The target was TusA, a small bacterial sulfurtransferase. Its site was a mostly helical surface with an adjoining loop, mixing nonpolar and charged side chains.

Target sequence: MKDLDIMPDQTLDLRGLKCPLPVLKARRAIKAMDKGEQLEVLADDPAAVLDFAHFCEVDQHELEESSSDDTGDGPPTLRFLIRV

Starting minibinder, 94 residues: SMKERFVRGMEAFLEGFKVEAEKVKALFVEEGKSERETELAKGDLDFEVSLIKYLISLIKNMSEEEFLGIKKLIESMQRKIAETLEAHRKEALQ

Co-folded model of the target and the binder:
């Protein structure tokens, strides 16, 4: 909400999925994206922090943001902003 | 140590996973899956191999105390990785 000037080209809501599924689905979505586009991923598996850090390094994507929002009643929502 | 023993277990898991992943890749071809489906499965399995290697390296480079703090998370990741291998095998047979 506060970064209305930054709008990702695609958003994947992958909450409820456990490692490695969020990264596997993100990898497949990226195949349909152009280099330089932004993908936003929402996840709630704490393992996603490790998964996406590794994924971005191996597949040569830039992890522009990695944040956590734990204001809800459930597990914290993790947000990753990836430059393809 | 507990960390060293855990690492040896993960190294064995990696070698077994690599063998089974190659069998699943071959199964996609043998069962006549499309080239696209086969390449997607290969990519998934190759990433999972690299992820296991990354976890092993991560554990080797942390202290025993740090390892104990994330041991359950790593175990959960290992179980889920093994489950996705079986999911890919089932996909090849459909």
């Amino acid at each position: 909400m506060k970064d209305l000037d930054i709008m990702p080209d695609q958003t994947l809501d992958l909450r409820g999925l456990k490692c490695p599924l969020p990264v596997l689905k993100a990898r497949r979505a990226i195949k349909a994206m152009d280099k330089g586009e932004q993908l936003e991923v929402l996840a709630d598996d704490p393992a996603a922090v490790l998964d996406f850090a590794h994924f971005c390094e191996v597949d040569q994507h830039e992890l522009e943001e990695s944040s956590s929002d734990d204001t809800g009643d459930g597990p914290p929502t993790l947000r990753f902003l990836i430059r393809v | 140590s507990m960390k060293e023993r855990f690492v040896r277990g993960m190294e064995a898991f990696l070698e077994g996973f690599k063998v089974e992943a190659e069998k699943v890749k071959a199964l996609f071809v043998e069962e006549g899956k499309s080239e696209r489906e086969t390449e997607l499965a290969k990519g998934d399995l190759d990433f999972e191999v690299s992820l296991i290697k990354y976890l092993i390296s991560l554990i080797k480079n942390m202290s025993e105390e740090e390892f104990l703090g994330i041991k359950k998370l790593i175990e959960s990741m290992q179980r889920k990785i093994a489950e996705t291998l079986e999911a890919h095998r089932k996909e090849a047979l459909q």

The binder's second helix ran from target Arg27, Arg28 and Lys31 past His54 to Leu50. Its third helix covered target Pro46, Ala47 and the loop at Cys19 and Pro20. All structures and effects on binding were computed, not measured. Each variant was made by mutating the template, the best binder up to that point.

Glutamine in place of Gly43, with glutamate in place of Asp44, was predicted to be deleterious. On the second helix, Gln43 kept the backbone hydrogen bond to target Arg27 and added a hydrogen bond to Lys31. Glu44 still met target Leu24 and Arg28 but lost the salt bridge to Arg27. The longer acid may have fitted less well between the arginines, although neither mutation was tested alone.

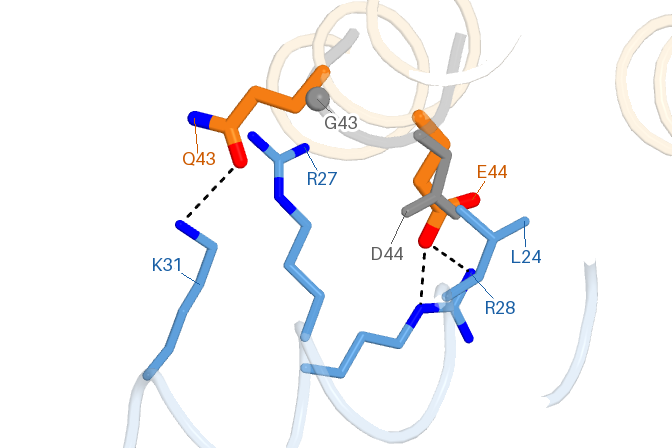
Glutamine in place of Gly43 and glutamate in place of Asp44, with old side chains gray, new ones orange, and target Leu24, Arg27, Arg28 and Lys31 blue. In every panel, a dashed line is a polar contact in that particular model; the discussion ignores those that don't recur across predictions.

With glutamine in place of Tyr54, predicted affinity decreased sharply. This second-helix tyrosine had rested against target His54, and the variant could not be placed reliably on the target. Glutamine probably offered too little surface to replace a broad, flat group against the histidine ring.

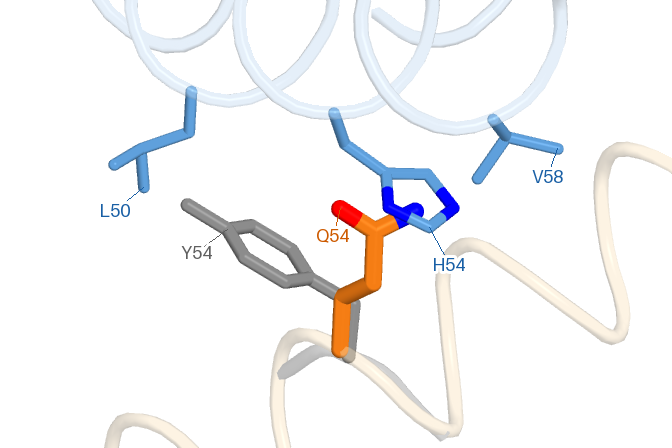
Glutamine in place of Tyr54, overlaid on the template's pose near target Leu50, His54 and Val58.

A variant with arginine in place of Asp44, proline in place of Glu48 and arginine in place of Lys80 was predicted to be very harmful. Asp44 had formed salt bridges with target Arg27 and Arg28, Glu48 had touched target Pro20, and Lys80 had met target Lys18. No dependable binding arrangement emerged. Charge repulsion at position 44 and a proline within the second helix were both plausible causes.

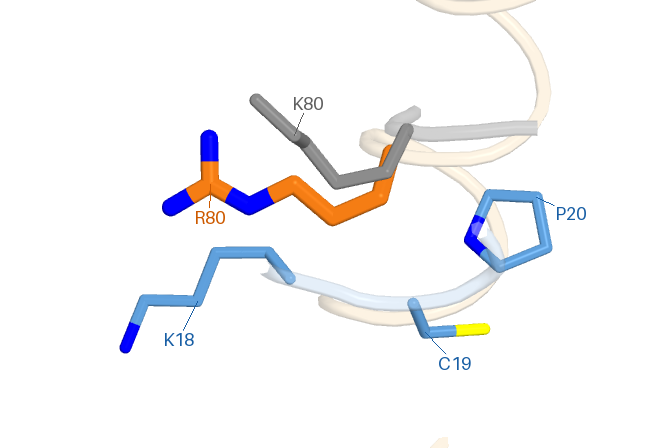
Arginine in place of Lys80, beside target Lys18, Cys19 and Pro20.

Glutamine in place of Phe47 was predicted to be strongly deleterious. The ring had reached from the second helix in among target Val23, Arg27, His54 and Phe55, and without it the binder's position became uncertain. This largely nonpolar pocket seemed poorly suited to a polar amide.

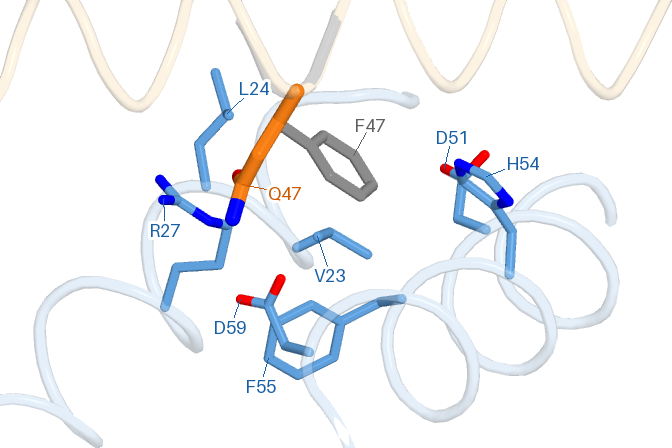
Glutamine in place of Phe47, superimposed on the template's pose among target Val23, Arg27, His54 and Phe55.

Threonine in place of Ser50 caused a large decrease in predicted affinity. The serine had hydrogen-bonded to target His54 through both backbone and side chain. Threonine retains a hydroxyl, so its extra methyl group may have crowded this close approach or strained the helix, but the model was too uncertain to show how.

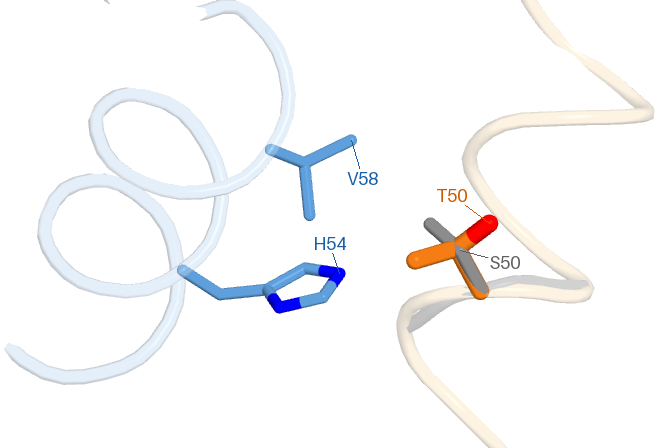
Threonine in place of Ser50, set on the template's pose beside target His54 and Val58.

Tryptophan in place of Glu48, glutamine in place of Ile74 and tryptophan in place of His88 were together predicted to be very harmful. Glu48 had lain against target Pro20, while the third-helix residues Ile74 and His88 had only grazed target Leu50 and Leu24, respectively. The variant gave no trustworthy complex. The bulky rings may not have fitted, or the polar glutamine may have disturbed the binder's own packing.

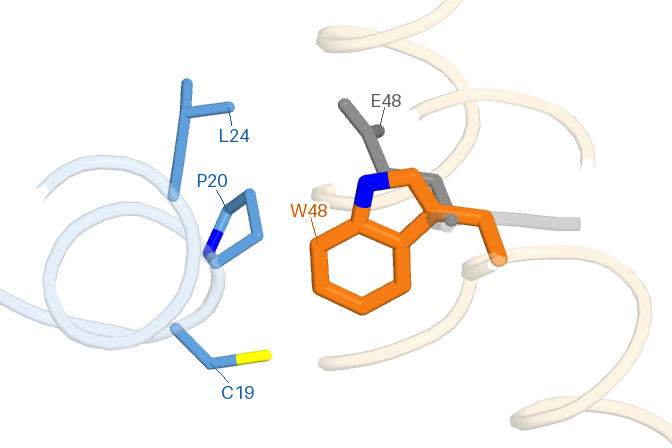
Tryptophan in place of Glu48, near target Cys19, Pro20 and Leu24.

Alanine in place of Leu55, with lysine in place of Leu58, was predicted to be neutral, and the template was retained. Both second-helix positions loosened their contact with target Leu50, and binder Met77 lost target Ala47 and Leu50. New contacts may have compensated: binder Leu51, Tyr54 and Lys80 reached target Asp51, Leu50 and Cys19, respectively.

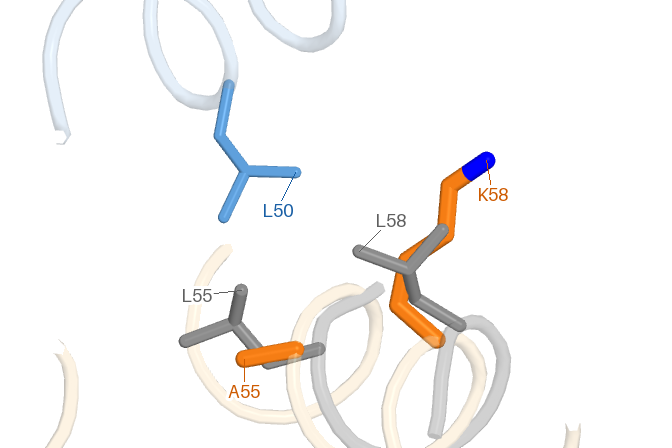
Alanine in place of Leu55 and lysine in place of Leu58, with target Leu50.

Leucine in place of Phe47, combined with isoleucine in place of Thr84, decreased predicted affinity greatly. Thr84 had contacted target Pro20 from the third helix, and the variant's contacts could not be assigned reliably. Leucine kept position 47 nonpolar, which suggested that the pocket also needed the ring's size or shape, though Ile84 could have contributed.

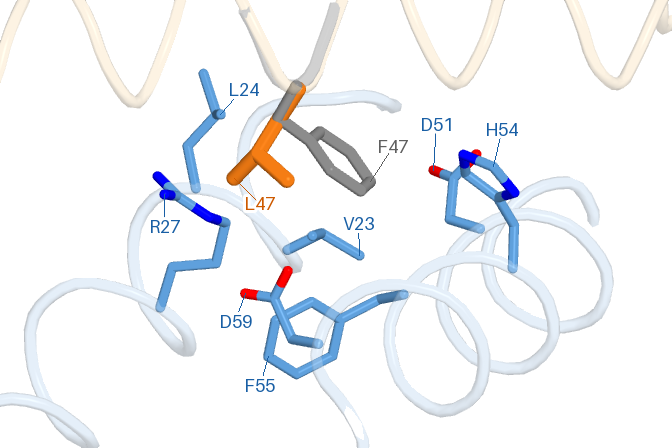
Leucine in place of Phe47, overlaid on the template's pose among target Val23, Arg27, His54 and Phe55.

Isoleucine in place of both Leu55 and Met77 was predicted to be harmful. Position 55 still only brushed target Leu50. On the third helix, Ile77 kept target Cys19 and Ala47 but lost Leu50, and binder Leu73 left target Pro46. Binder Tyr54 and Lys80 gained contacts, so the cause was unclear, but the branched isoleucines may have adapted less easily to this surface.

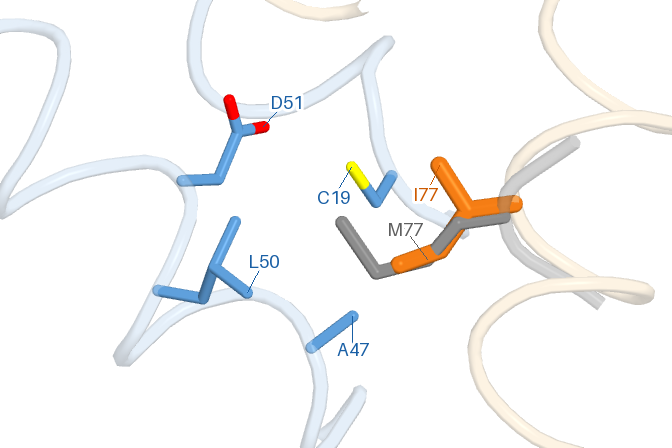
Isoleucine in place of Met77, near target Cys19, Ala47, Leu50 and Asp51.

Phenylalanine in place of Leu55, with methionine in place of Leu73, was predicted to be beneficial, and this variant became the template. The new ring packed against target Leu50, which leucine had scarcely reached, while Met73 kept target Ala47 but not Pro46. Binder Leu51 gained target Asp51, and binder Tyr54 gained target Leu50. Binder Lys80 traded target Lys18 for Pro20, and binder Met77 lost target Ala47 and Leu50. The benefit may have come from this broad repacking and could not be assigned to either mutation.

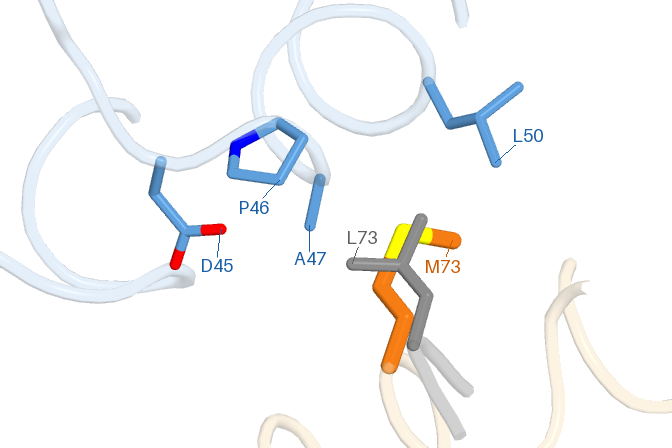
Methionine in place of Leu73, beside target Asp45, Pro46, Ala47 and Leu50.

With methionine in place of Gly43, isoleucine in place of Phe47 and valine in place of Met77, predicted affinity decreased steeply. Gly43 had made a backbone hydrogen bond to target Arg27, Phe47 had occupied its pocket, and Met77 had touched target Cys19 and Asp51. No convincing placement was found. Losing the ring was again a likely cause, confounded by added bulk at position 43 and shorter reach at 77.

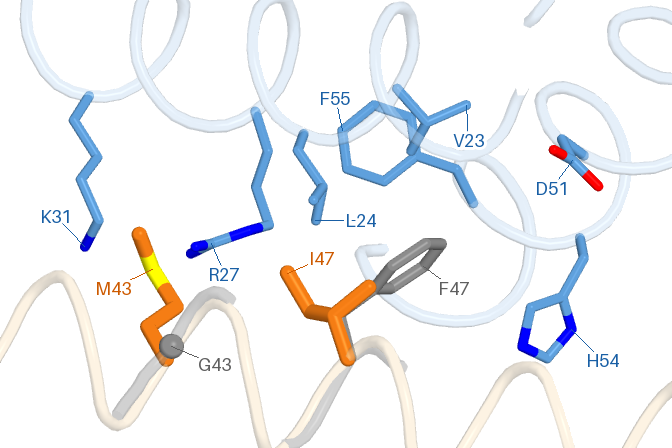
Methionine in place of Gly43 and isoleucine in place of Phe47, set on the template's pose near target Val23, Arg27, Lys31 and Phe55.

Glutamate in place of Leu40 was predicted to be deleterious. This second-helix leucine had lain along target Arg28 and Lys31, whereas glutamate only skimmed them and Arg27, forming no salt bridge. Arginine and lysine have long hydrocarbon stems, and covering these apparently mattered more here than offering an opposite charge.

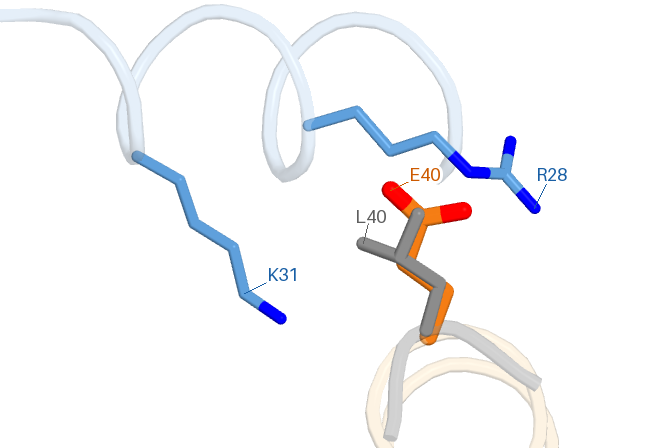
Glutamate in place of Leu40, next to target Arg28 and Lys31.

Glutamate in place of Ser50, methionine in place of Leu58 and serine in place of His88 were predicted to be severely harmful in combination. Leu58 and His88 had made only glancing contact with target Leu50 and Arg28, respectively, while Ser50 had hydrogen-bonded to target His54. The modelled complex was unreliable, but replacing the small serine seemed the likeliest cause, given the threonine result.

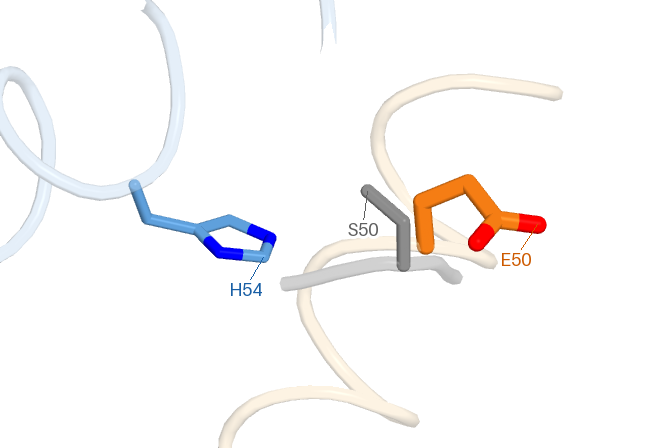
Glutamate in place of Ser50, with target His54.

Isoleucine in place of Glu48 increased predicted affinity and was carried into the template. Both side chains contacted target Pro20 and Leu24, so the gain probably came from covering that nonpolar patch with a hydrocarbon instead of a charged group. Binder Met77 and Thr84 also regained target Ala47 and Pro20, respectively, although binder Asp44 lost its salt bridge to target Arg27.

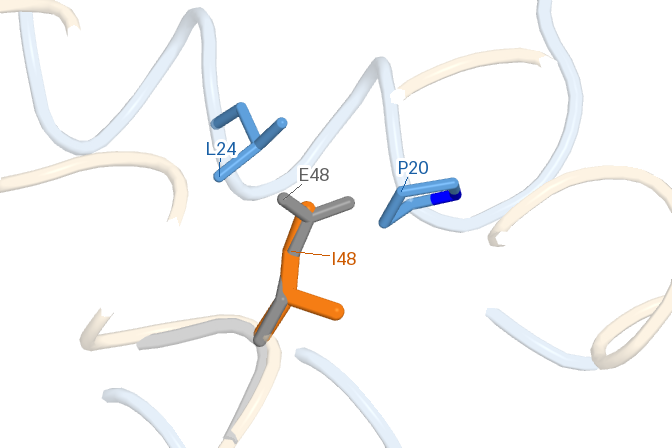
Isoleucine in place of Glu48, beside target Pro20 and Leu24.

Isoleucine in place of Lys80, with leucine in place of Ile81, was predicted to be highly deleterious. In this template the lysine had stretched along target Lys18, Cys19, Pro20 and Leu21, of which Ile80 reached only Lys18. Leu81 stayed on target Pro20, but binder Met77 and Thr84 lost the contacts they had just regained. The altered side-chain shapes may have unsettled the third helix against the loop.

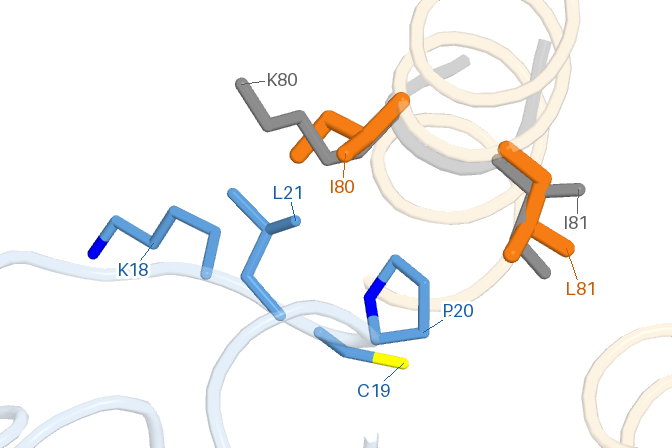
Isoleucine in place of Lys80 and leucine in place of Ile81, near target Lys18, Cys19, Pro20 and Leu21.

A variant with arginine in place of Tyr54, leucine in place of binder Phe55 and glycine in place of Lys80 was predicted to be helpful and became the template. Arg54 gave up target Leu50 but stayed against His54 and added a salt bridge to Glu57. Leu55 only grazed target Leu50, binder Leu58 lost its packing there, and Gly80 hardly touched target Cys19 and Pro20. The new charge pair may have outweighed these losses, though no variant isolated it. Evidently neither the lysine at 80 nor the ring at 55 was indispensable.

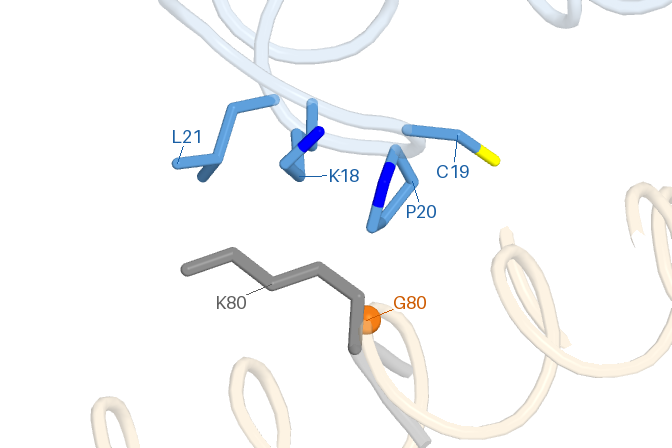
Glycine in place of Lys80, beside target Lys18, Cys19, Pro20 and Leu21.

That variant was the best overall, with a confidently modelled interface and much higher predicted affinity than the start. It carried Ile48, Arg54, Met73 and Gly80, with position 55 back at leucine.

Final sequence: SMKERFVRGMEAFLEGFKVEAEKVKALFVEEGKSERETELAKGDLDFIVSLIKRLISLIKNMSEEEFLGIKKMIESMQRGIAETLEAHRKEALQ

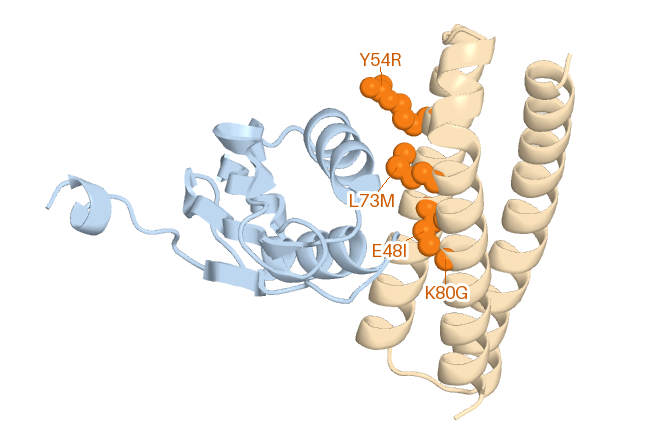
The whole final complex, with the target pale blue, the binder pale orange and side chains that differ from the start as orange spheres.

The predictions favored a second helix that placed aromatic Phe47 in the pocket by target Val23 and Phe55, and small, hydrogen-bonding Ser50 against target His54. At binder position 54 they favored a large side chain with a flat group, and arginine could also reach target Glu57. Nonpolar Leu40 suited the stems of target Arg28 and Lys31, as Ile48 suited target Pro20 and Leu24, while binder Gly43 and Asp44 made polar contacts with the target's arginines. On the third helix, Met73 and Met77 covered the surface around target Ala47, and Ile81 and Thr84 covered target Pro20, though these positions were only mutated in combinations.

The predictions disfavored glutamine at binder position 47 or 54, threonine at 50 and glutamate at 40. Less directly, combined mutations argued against aliphatic replacements for Phe47, a positive charge at 44, proline or tryptophan at 48, and beta-branched residues at 77 or 80.